# Redesigning a nanobody against the TrkA-N domain protein

The target is the TrkA-N domain protein from Halobacteroidaceae, and the binder is a nanobody.

Target sequence: MKEIIIIGVGRFGLSVAKELFKKGYEILAVDKDETRVQKVANYATYAVQADFTNEDIMERFEIDKFDIGIVGIGKSLYDNLVTTFVLNKFNVSHIVVKAKDKLQGELLKEIGADKVVYPERDIGIKMVEELNNRVLEY

Starting nanobody: EVQLVESGGGLVQPGGSLRLSCAASGGTGILYSLGWFRQAPGKEREFVAAISKFNGRIAYADSVKGRFTISADNSKNTAYLQMNSLKPEDTAVYYCAKIFFRRVYDWGQGTLVTVSS

The two are predicted to dock like this:
């Protein structure tokens, strides 16, 4: 069983938590916002209000034992980048990060992200691809 | 570094009681459970009970529900397993474990419990 940390549980992170929870994964969900933590609590093994840009907090939660780190922080570029950097520094094996644009994604890869996702762009591309293959070409 | 020290094993007659202790030391982690596994001769190690250090949630194996009670003293970083109504099939080496979610990262040395006339 793989242990997963999700840092930033706004709309994207919450959706990720729900889907992983359905599949039986063990999840630590983290956000600075207590309301967001409360919303995700039923879809995670632990839901914690904390600032994971702080290295001492990362050590106390033993984040190096997590197989997958997912950064769903979208509002603060600083928090998004620093959290990604710290996860990499603590040797989290596979780091997936949400980004809003290509430049942010390139920076994230330079500082340790293994995969960058662009939720709005990626869904748009996938939708058009499906329309083209199944509807528009028919 | 986490060290787990068990105590309280021994020989007891059927129907008797024993109390196991597991003192945890070292390490700074807060997201773990202390728990007990047991291994009878020729059998695989099996889960018995666990208590989360973080939120106090408790789990028991079906075979021990109603007879065993796990508790913790967070000030001493110690977990206790009160074993009542012991049966010969409870005979095993009991291992304390540090459990991170569902994975065991650290084992104690084991303490032998023998239930026999």
């Amino acid at each position: 069983m793989k242990e997963i940390i999700i840092i930033g549980v706004g709309r994207f992170g919450l959706s990720v938590a729900k889907e992983l929870f359905k599949k039986g994964y063990e999840i630590l969900a983290v956000d600075k916002d207590e309301t967001r933590v409360q919303k995700v609590a039923n879809y995670a093994t632990y839901a914690v209000q904390a600032d994971f840009t702080n290295e001492d907090i990362m050590e106390r939660f033993e984040i190096d034992k997590f197989d997958i780190g997912i950064v769903g922080i979208g509002k603060s570029l600083y928090d998004n980048l620093v959290t990604t950097f710290v996860l990499n520094k603590f040797n989290v094996s596979h780091i997936v990060v949400k980004a809003k644009d290509k430049l942010q994604g390139e920076l994230l890869k330079e500082i340790g992200a293994d995969k960058v996702v662009y939720p709005e762009r990626d869904i748009g591309i996938k939708m058009v691809e499906e329309l083209n293959n199944r509807v528009l070409e028919y | 570094e986490v060290q787990l020290v068990e105590s309280g094993g021994g020989l007891v007659q059927p129907g008797g009681s024993l109390r196991l202790s597991c003192a945890a030391s070292g390490g700074t982690g807060i997201l773990y459970s202390l728990g007990w596994f047991r291994q009878a001769p020729g059998k695989e190690r099996e889960f018995v009970a666990a208590i989360s250090k973080f939120n106090g949630r408790i789990a028991y194996a079906d075979s021990v529900k109603g007879r065993f009670t796990i508790s913790a003293d967070n000030s001493k970083n110690t977990a206790y397993l009160q074993m009542n109504s012991l049966k010969p099939e409870d005979t095993a080496v009991y291992y304390c474990a540090k459990i991170f979610f569902r994975r065991v990262y650290d084992w104690g040395q084991g303490t032998l419990v023998t239930v026999s006339s």

Every structure and every outcome described here is computed by a structural model, not measured: likely, but unverified.

## T28N and F101N

The first design changes two binder residues. Thr28, in CDR1, only grazes the target's Glu59 and Arg60. Phe101, in CDR3, lies against a broad patch of the target: Glu3, Glu26, Ile27, Thr45, Tyr46 and Phe66. Both become asparagine. Is the T28N and F101N design a gain, a loss or neutral with respect to binding?

Prediction: Loss, and a large one. The model no longer places the binder reliably, so there are no new contacts to read. A plausible reason is that asparagine is small and polar, and can't replace the hydrophobic surface of Phe101. Because the changes came together, the blame can't be divided with certainty.

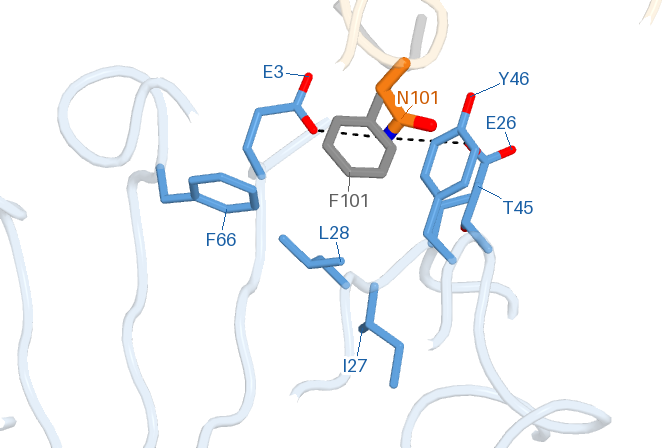
F101N in close-up, with the old side chain in gray, the new one in orange and the target's Glu3, Glu26, Ile27, Leu28, Thr45, Tyr46 and Phe66 in blue. These views use one predicted model apiece and draw its polar contacts as dashes; a bond that most other predictions lack is treated as absent in the text.

## T28Q and F54K

The starting nanobody is still the running best. This design changes Thr28 again, now to glutamine, along with Phe54 in CDR2, which becomes lysine. Phe54 rests on the target's Tyr46 and Val48. Do T28Q and F54K together help or harm the nanobody's binding?

Prediction: They harm it, by a wide margin. Again the model finds no dependable position for the binder. The likely problem is that lysine puts a charged chain where an aromatic ring had met Tyr46 and Val48, though T28Q was changed too and may contribute.

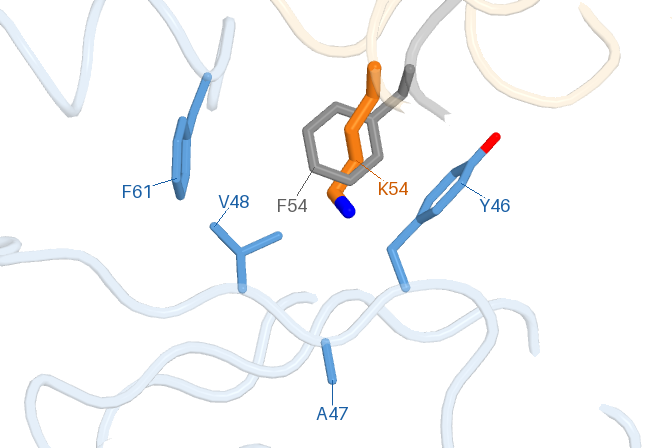
F54K in close-up, with the target's Tyr46, Ala47, Val48 and Phe61.

## K98V and R102H

Still working from the starting nanobody, this design alters two basic residues in CDR3. Lys98 forms a salt bridge with the target's Glu62, but also sits near the target's Lys65, which carries the same charge. Arg102 lies along the target's Glu26 and forms a salt bridge with it. Lys98 becomes valine and Arg102 becomes histidine. Does this pair improve binding to the target?

Prediction: No, it makes binding worse. The interface can't be modelled with confidence. One inference is that the pair gives up positive charge facing two acidic target residues: valine has none, and histidine is usually mostly neutral. Which change matters more is left open.

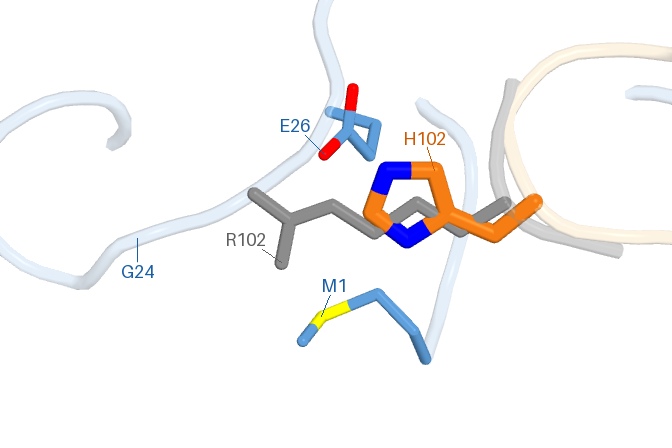
R102H in close-up, with the target's Met1, Gly24 and Glu26.

## S52I and Y105F

The starting nanobody remains the running best. Ser52, in CDR2, makes a hydrogen bond to the target's Tyr46, and Tyr105, in CDR3, lies against the target's Lys65. Here Ser52 becomes isoleucine and Tyr105 becomes phenylalanine. Does the pair compromise recognition of the target?

Prediction: Yes, recognition is compromised. With no trustworthy pose, the new contacts are unknown. Isoleucine's side chain can't form a hydrogen bond, so losing the link to Tyr46 is a reasonable suspect, but Y105F also removes a hydroxyl and can't be cleared.

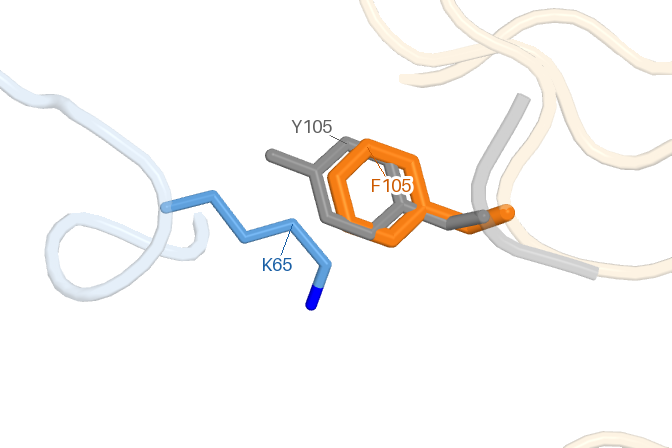
Y105F in close-up, with the target's Lys65.

## F101Y

The next design makes a single change to the starting nanobody, returning to Phe101 and its broad patch of target contacts. Tyrosine keeps the aromatic ring and adds a hydroxyl group. Label the F101Y design: gain, loss or neutral with respect to binding?

Prediction: Loss, and a large one. The model can't settle on a pose for the binder. With only one change, the effect belongs to position 101. The likely reason is that the added hydroxyl brings size and polarity to a spot that suits a plain phenyl ring.

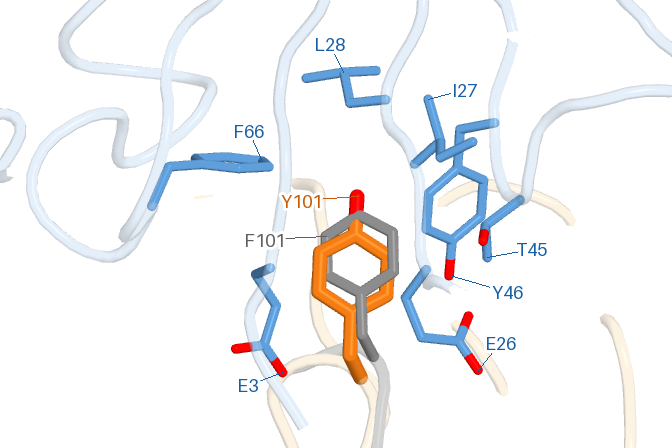
F101Y in close-up, with the target's Glu3, Glu26, Ile27, Leu28, Thr45, Tyr46 and Phe66.

## I30V

Ile30, in CDR1 of the starting nanobody, lies against the target's Arg60 and Phe61, and its backbone hydrogen-bonds with the backbone of Arg60. Valine is also hydrophobic, but one carbon shorter. Does I30V help or harm binding?

Prediction: Neither, really. Val30 keeps the same neighbors and the same backbone hydrogen bond. The two side chains are probably similar enough to be interchangeable here. With no advantage to show, the change isn't carried forward.

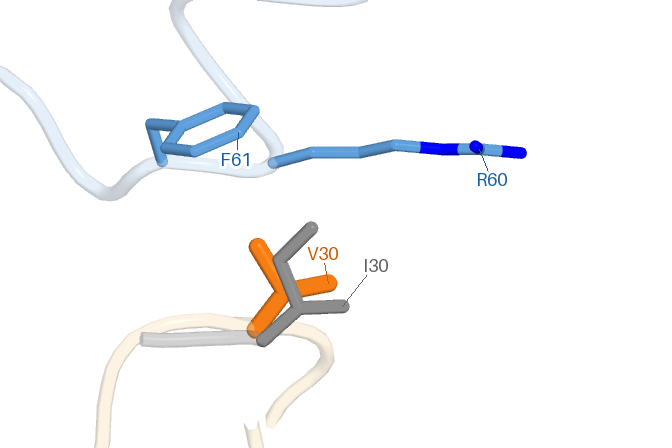
I30V in close-up, with the target's Arg60 and Phe61.

## Y105E

This design, again built on the starting nanobody, returns to Tyr105, beside the target's Lys65. The aromatic side chain gives way to glutamate, which is negatively charged. Does Y105E improve binding to the target?

Prediction: Yes. Glu105 still lies against Lys65 and now forms a salt bridge with it. The likely benefit is the pairing of opposite charges. It comes with losses elsewhere, as the salt bridges from the binder's Lys98 to the target's Glu62 and from the binder's Arg103 to the target's Asp67 disappear. Y105E is carried forward in the new running best.

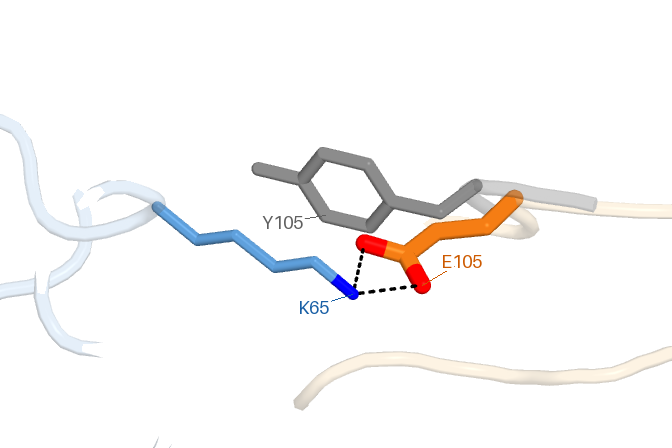
Y105E in close-up, with the target's Lys65.

## F100D

Working now from the Y105E design, this change replaces Phe100, in CDR3, with aspartate. The phenylalanine lies against the target's Glu3, Lys65 and Phe66. Does F100D compromise recognition of the target?

Prediction: Yes, recognition is severely compromised. The model offers no reliable pose. Aspartate is small and charged, so the likely cost is the aromatic surface that Phe100 supplied.

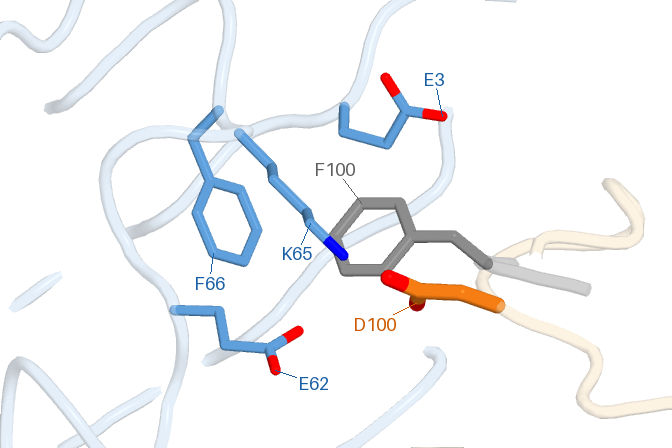
F100D in close-up, with the target's Glu3, Glu62, Lys65 and Phe66.

## S52E and R103L

The Y105E design is still the running best. In it, Ser52 hydrogen-bonds to the target's Tyr46, while Arg103, in CDR3, forms a salt bridge with the target's Glu3 and a hydrogen bond to the backbone of Lys65. Ser52 becomes glutamate and Arg103 becomes leucine. Is the result a gain, a loss or neutral with respect to binding?

Prediction: Loss, and a large one. No confident interface remains to inspect. Leucine can make neither a salt bridge nor a side-chain hydrogen bond, which probably hurts, but S52E may share the blame.

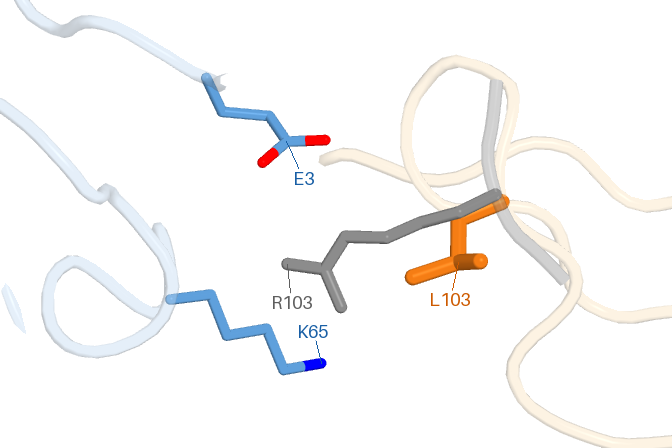
R103L in close-up, with the target's Glu3 and Lys65.

## I30F and S52T

Still from the Y105E design, this one enlarges two side chains. Ile30 touches the target's Arg60 and Phe61 and has its backbone hydrogen bond with Arg60; Ser52 has its hydrogen bond to Tyr46. They become phenylalanine and threonine. Tell me plainly: does the pair help or harm binding?

Prediction: It harms binding. Phe30 still lies against Arg60 and Phe61, but the backbone hydrogen bond is gone. Thr52 touches Tyr46 without hydrogen-bonding to it, and the binder's Phe54 loses its contact with Phe61. The extra bulk may be disturbing neighboring contacts, though the pair can't show which change is responsible.

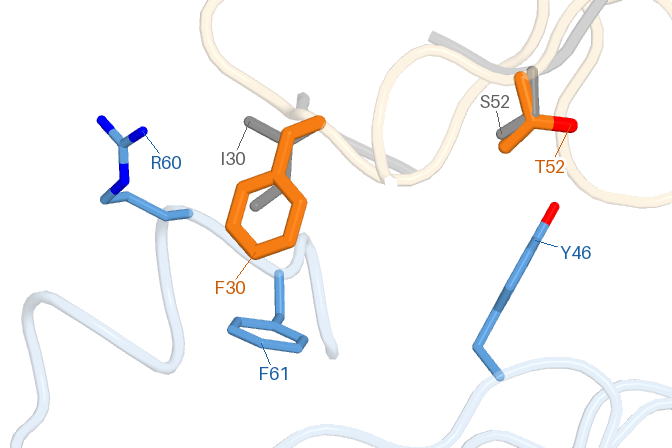
I30F and S52T in close-up, with the target's Tyr46, Arg60 and Phe61.

## K53M and R102T

The Y105E design is again the parent. Lys53, in CDR2, has no steady contact with the target, while Arg102 lies along Glu26 and forms a salt bridge with it. Lys53 becomes methionine and Arg102 becomes threonine. Does this pair improve binding to the target?

Prediction: Yes. Met53 still has no steady target contact. Thr102 keeps touching Glu26 but can't form the salt bridge, and the binder's Ser52 now also packs against Tyr46. That extra contact may help, but the contacts don't fully explain the gain or say which change drives it. Both changes join Y105E in the running best.

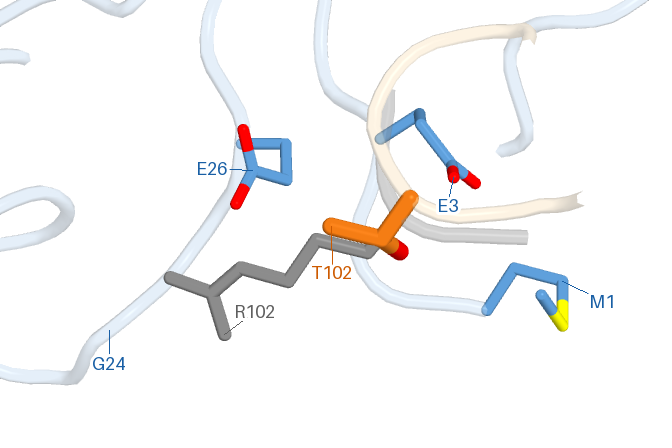
R102T in close-up, with the target's Met1, Glu3, Gly24 and Glu26.

## G29Y and F100T

From this updated running best, Gly29 in CDR1, which just brushes the target's Arg60 and Glu62, becomes tyrosine. Phe100, lying against the target's Lys65 and Phe66, becomes threonine. Does the pair compromise recognition of the target?

Prediction: Yes, and badly. The model can't place this binder with confidence. Threonine offers far less hydrophobic surface than phenylalanine, a likely contributor, but the bulky new Tyr29 could matter as well.

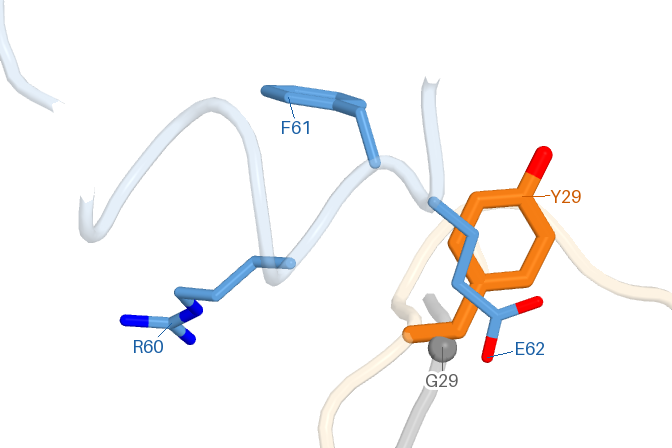
G29Y in close-up, with the target's Arg60, Phe61 and Glu62.

## S52N

The running best still carries Y105E, K53M and R102T. Its Ser52 both hydrogen-bonds to and packs against the target's Tyr46. Asparagine is larger but also polar. Gain, loss or neutral with respect to binding?

Prediction: Neutral. Asn52 keeps both interactions with Tyr46. Nearby, the binder's Asn55 gains a hydrogen bond to the backbone of the target's Thr45 but loses its packing on Tyr46. The likely reason for the even result is that asparagine can still hydrogen-bond. The change isn't kept.

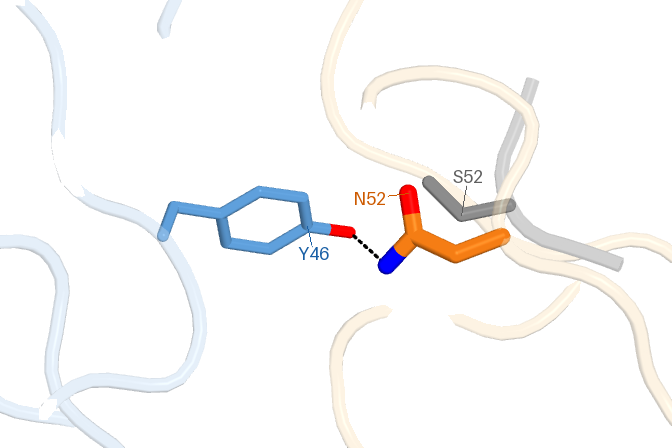
S52N in close-up, with the target's Tyr46.

## R57S and I99R

From the same running best, Arg57 in CDR2, which makes only slight contact with the target's Thr45, becomes serine. Ile99 in CDR3, with no steady target contact, becomes arginine. Do these changes help or harm binding?

Prediction: They help. Yet neither new residue makes a steady contact with the target, and two interactions vanish: the backbone hydrogen bond between Ile30 and Arg60, and Thr102's packing on Glu26. The contacts don't explain this gain. Both changes are carried forward.

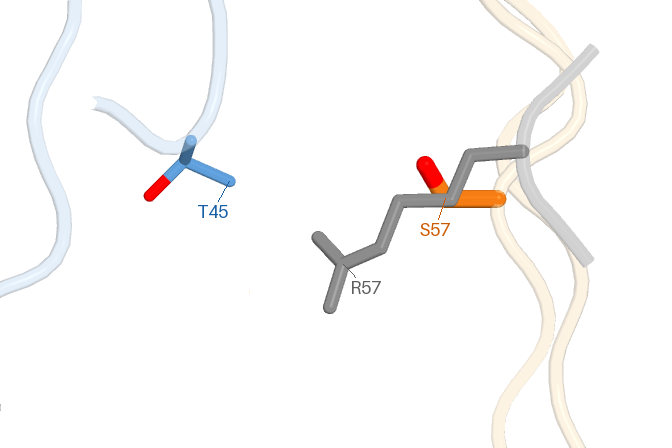
R57S in close-up, with the target's Thr45.

## S33L and R103H

The running best now holds Y105E, K53M, R102T, R57S and I99R. This design changes Ser33, in CDR1, which lightly touches the target's Tyr46, to leucine. It also changes Arg103, with its salt bridge to Glu3 and hydrogen bond to the backbone of Lys65, to histidine. Does the pair improve binding to the target?

Prediction: No, it makes binding worse. Leu33 touches Tyr46 as lightly as before. His103 packs on the target's Met1 and hydrogen-bonds to Glu3, but the salt bridge and the link to Lys65 are gone. Ile30 regains its backbone hydrogen bond with Arg60, while Phe101 loses contact with Ile27. Weaker charge pairing at Glu3 is a likely factor, though S33L isn't ruled out.

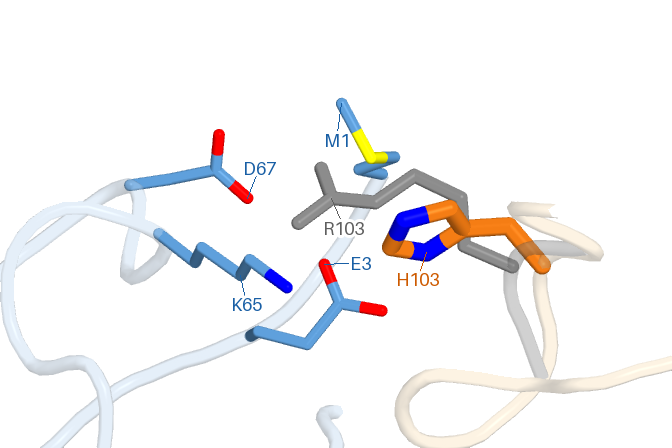
R103H in close-up, with the target's Met1, Glu3, Lys65 and Asp67.

## M53K and F54Y

With the running best unchanged, this design returns Met53, which has no steady target contact, to lysine. It also changes Phe54, which packs against the target's Tyr46, Val48 and Phe61, to tyrosine. Does the pair compromise recognition of the target?

Prediction: Yes, recognition is compromised. Lys53 still finds no steady partner. Tyr54 keeps Tyr46 and Val48 but loses Phe61, and Ser52 no longer packs on Tyr46. The added hydroxyl may suit this hydrophobic contact poorly, but the two changes can't be separated.

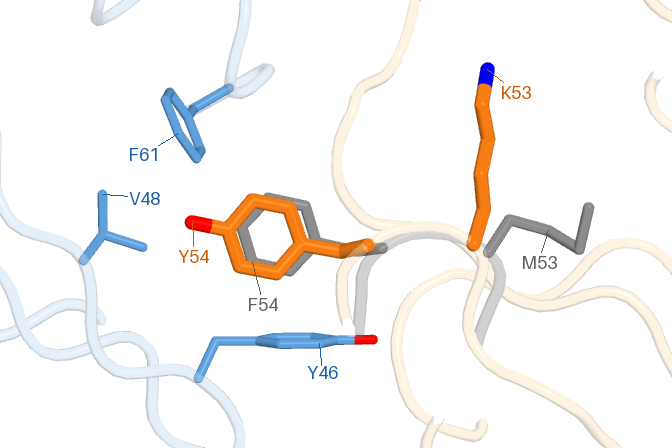
F54Y and M53K in close-up, with the target's Tyr46, Val48 and Phe61.

## The overall best design

The best design carries Y105E, K53M, R102T, R57S and I99R, and is predicted to bind far better than the starting nanobody.

Final nanobody: EVQLVESGGGLVQPGGSLRLSCAASGGTGILYSLGWFRQAPGKEREFVAAISMFNGSIAYADSVKGRFTISADNSKNTAYLQMNSLKPEDTAVYYCAKRFFTRVEDWGQGTLVTVSS

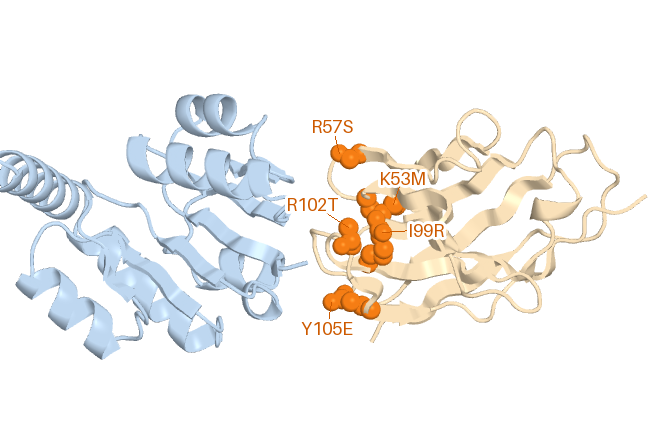
The whole final complex, with the target in pale blue, the binder in pale orange and the side chains that differ from the start shown as orange spheres.

## What this target wants from a binder

The predictions favor an aromatic core of three binder phenylalanines. Phe101 is the strictest: even tyrosine, tested alone, is costly. Phe100 also looks essential, since aspartate alone is very damaging and threonine fares badly in a pair. Phe54 seems to need a hydrophobic ring, though both of its replacements were tested alongside other changes.

Around that core, charge should match the target. Glutamate at 105 suits the target's Lys65. Arginine at 103 appears valuable opposite Glu3, with some doubt because its replacements came in pairs. Arginine at 102 seems dispensable: threonine is accepted there alongside K53M, even without the salt bridge to Glu26.

Position 52 favors a small polar side chain that can hydrogen-bond to Tyr46; serine and asparagine are predicted to be about equal. Position 30 takes isoleucine or valine, while phenylalanine looks doubtful. The gain from R57S and I99R is worth keeping as a pair, but its cause is unknown.

What to avoid, then, is polar or charged replacements in the aromatic core, and the loss of charge pairing at Glu3.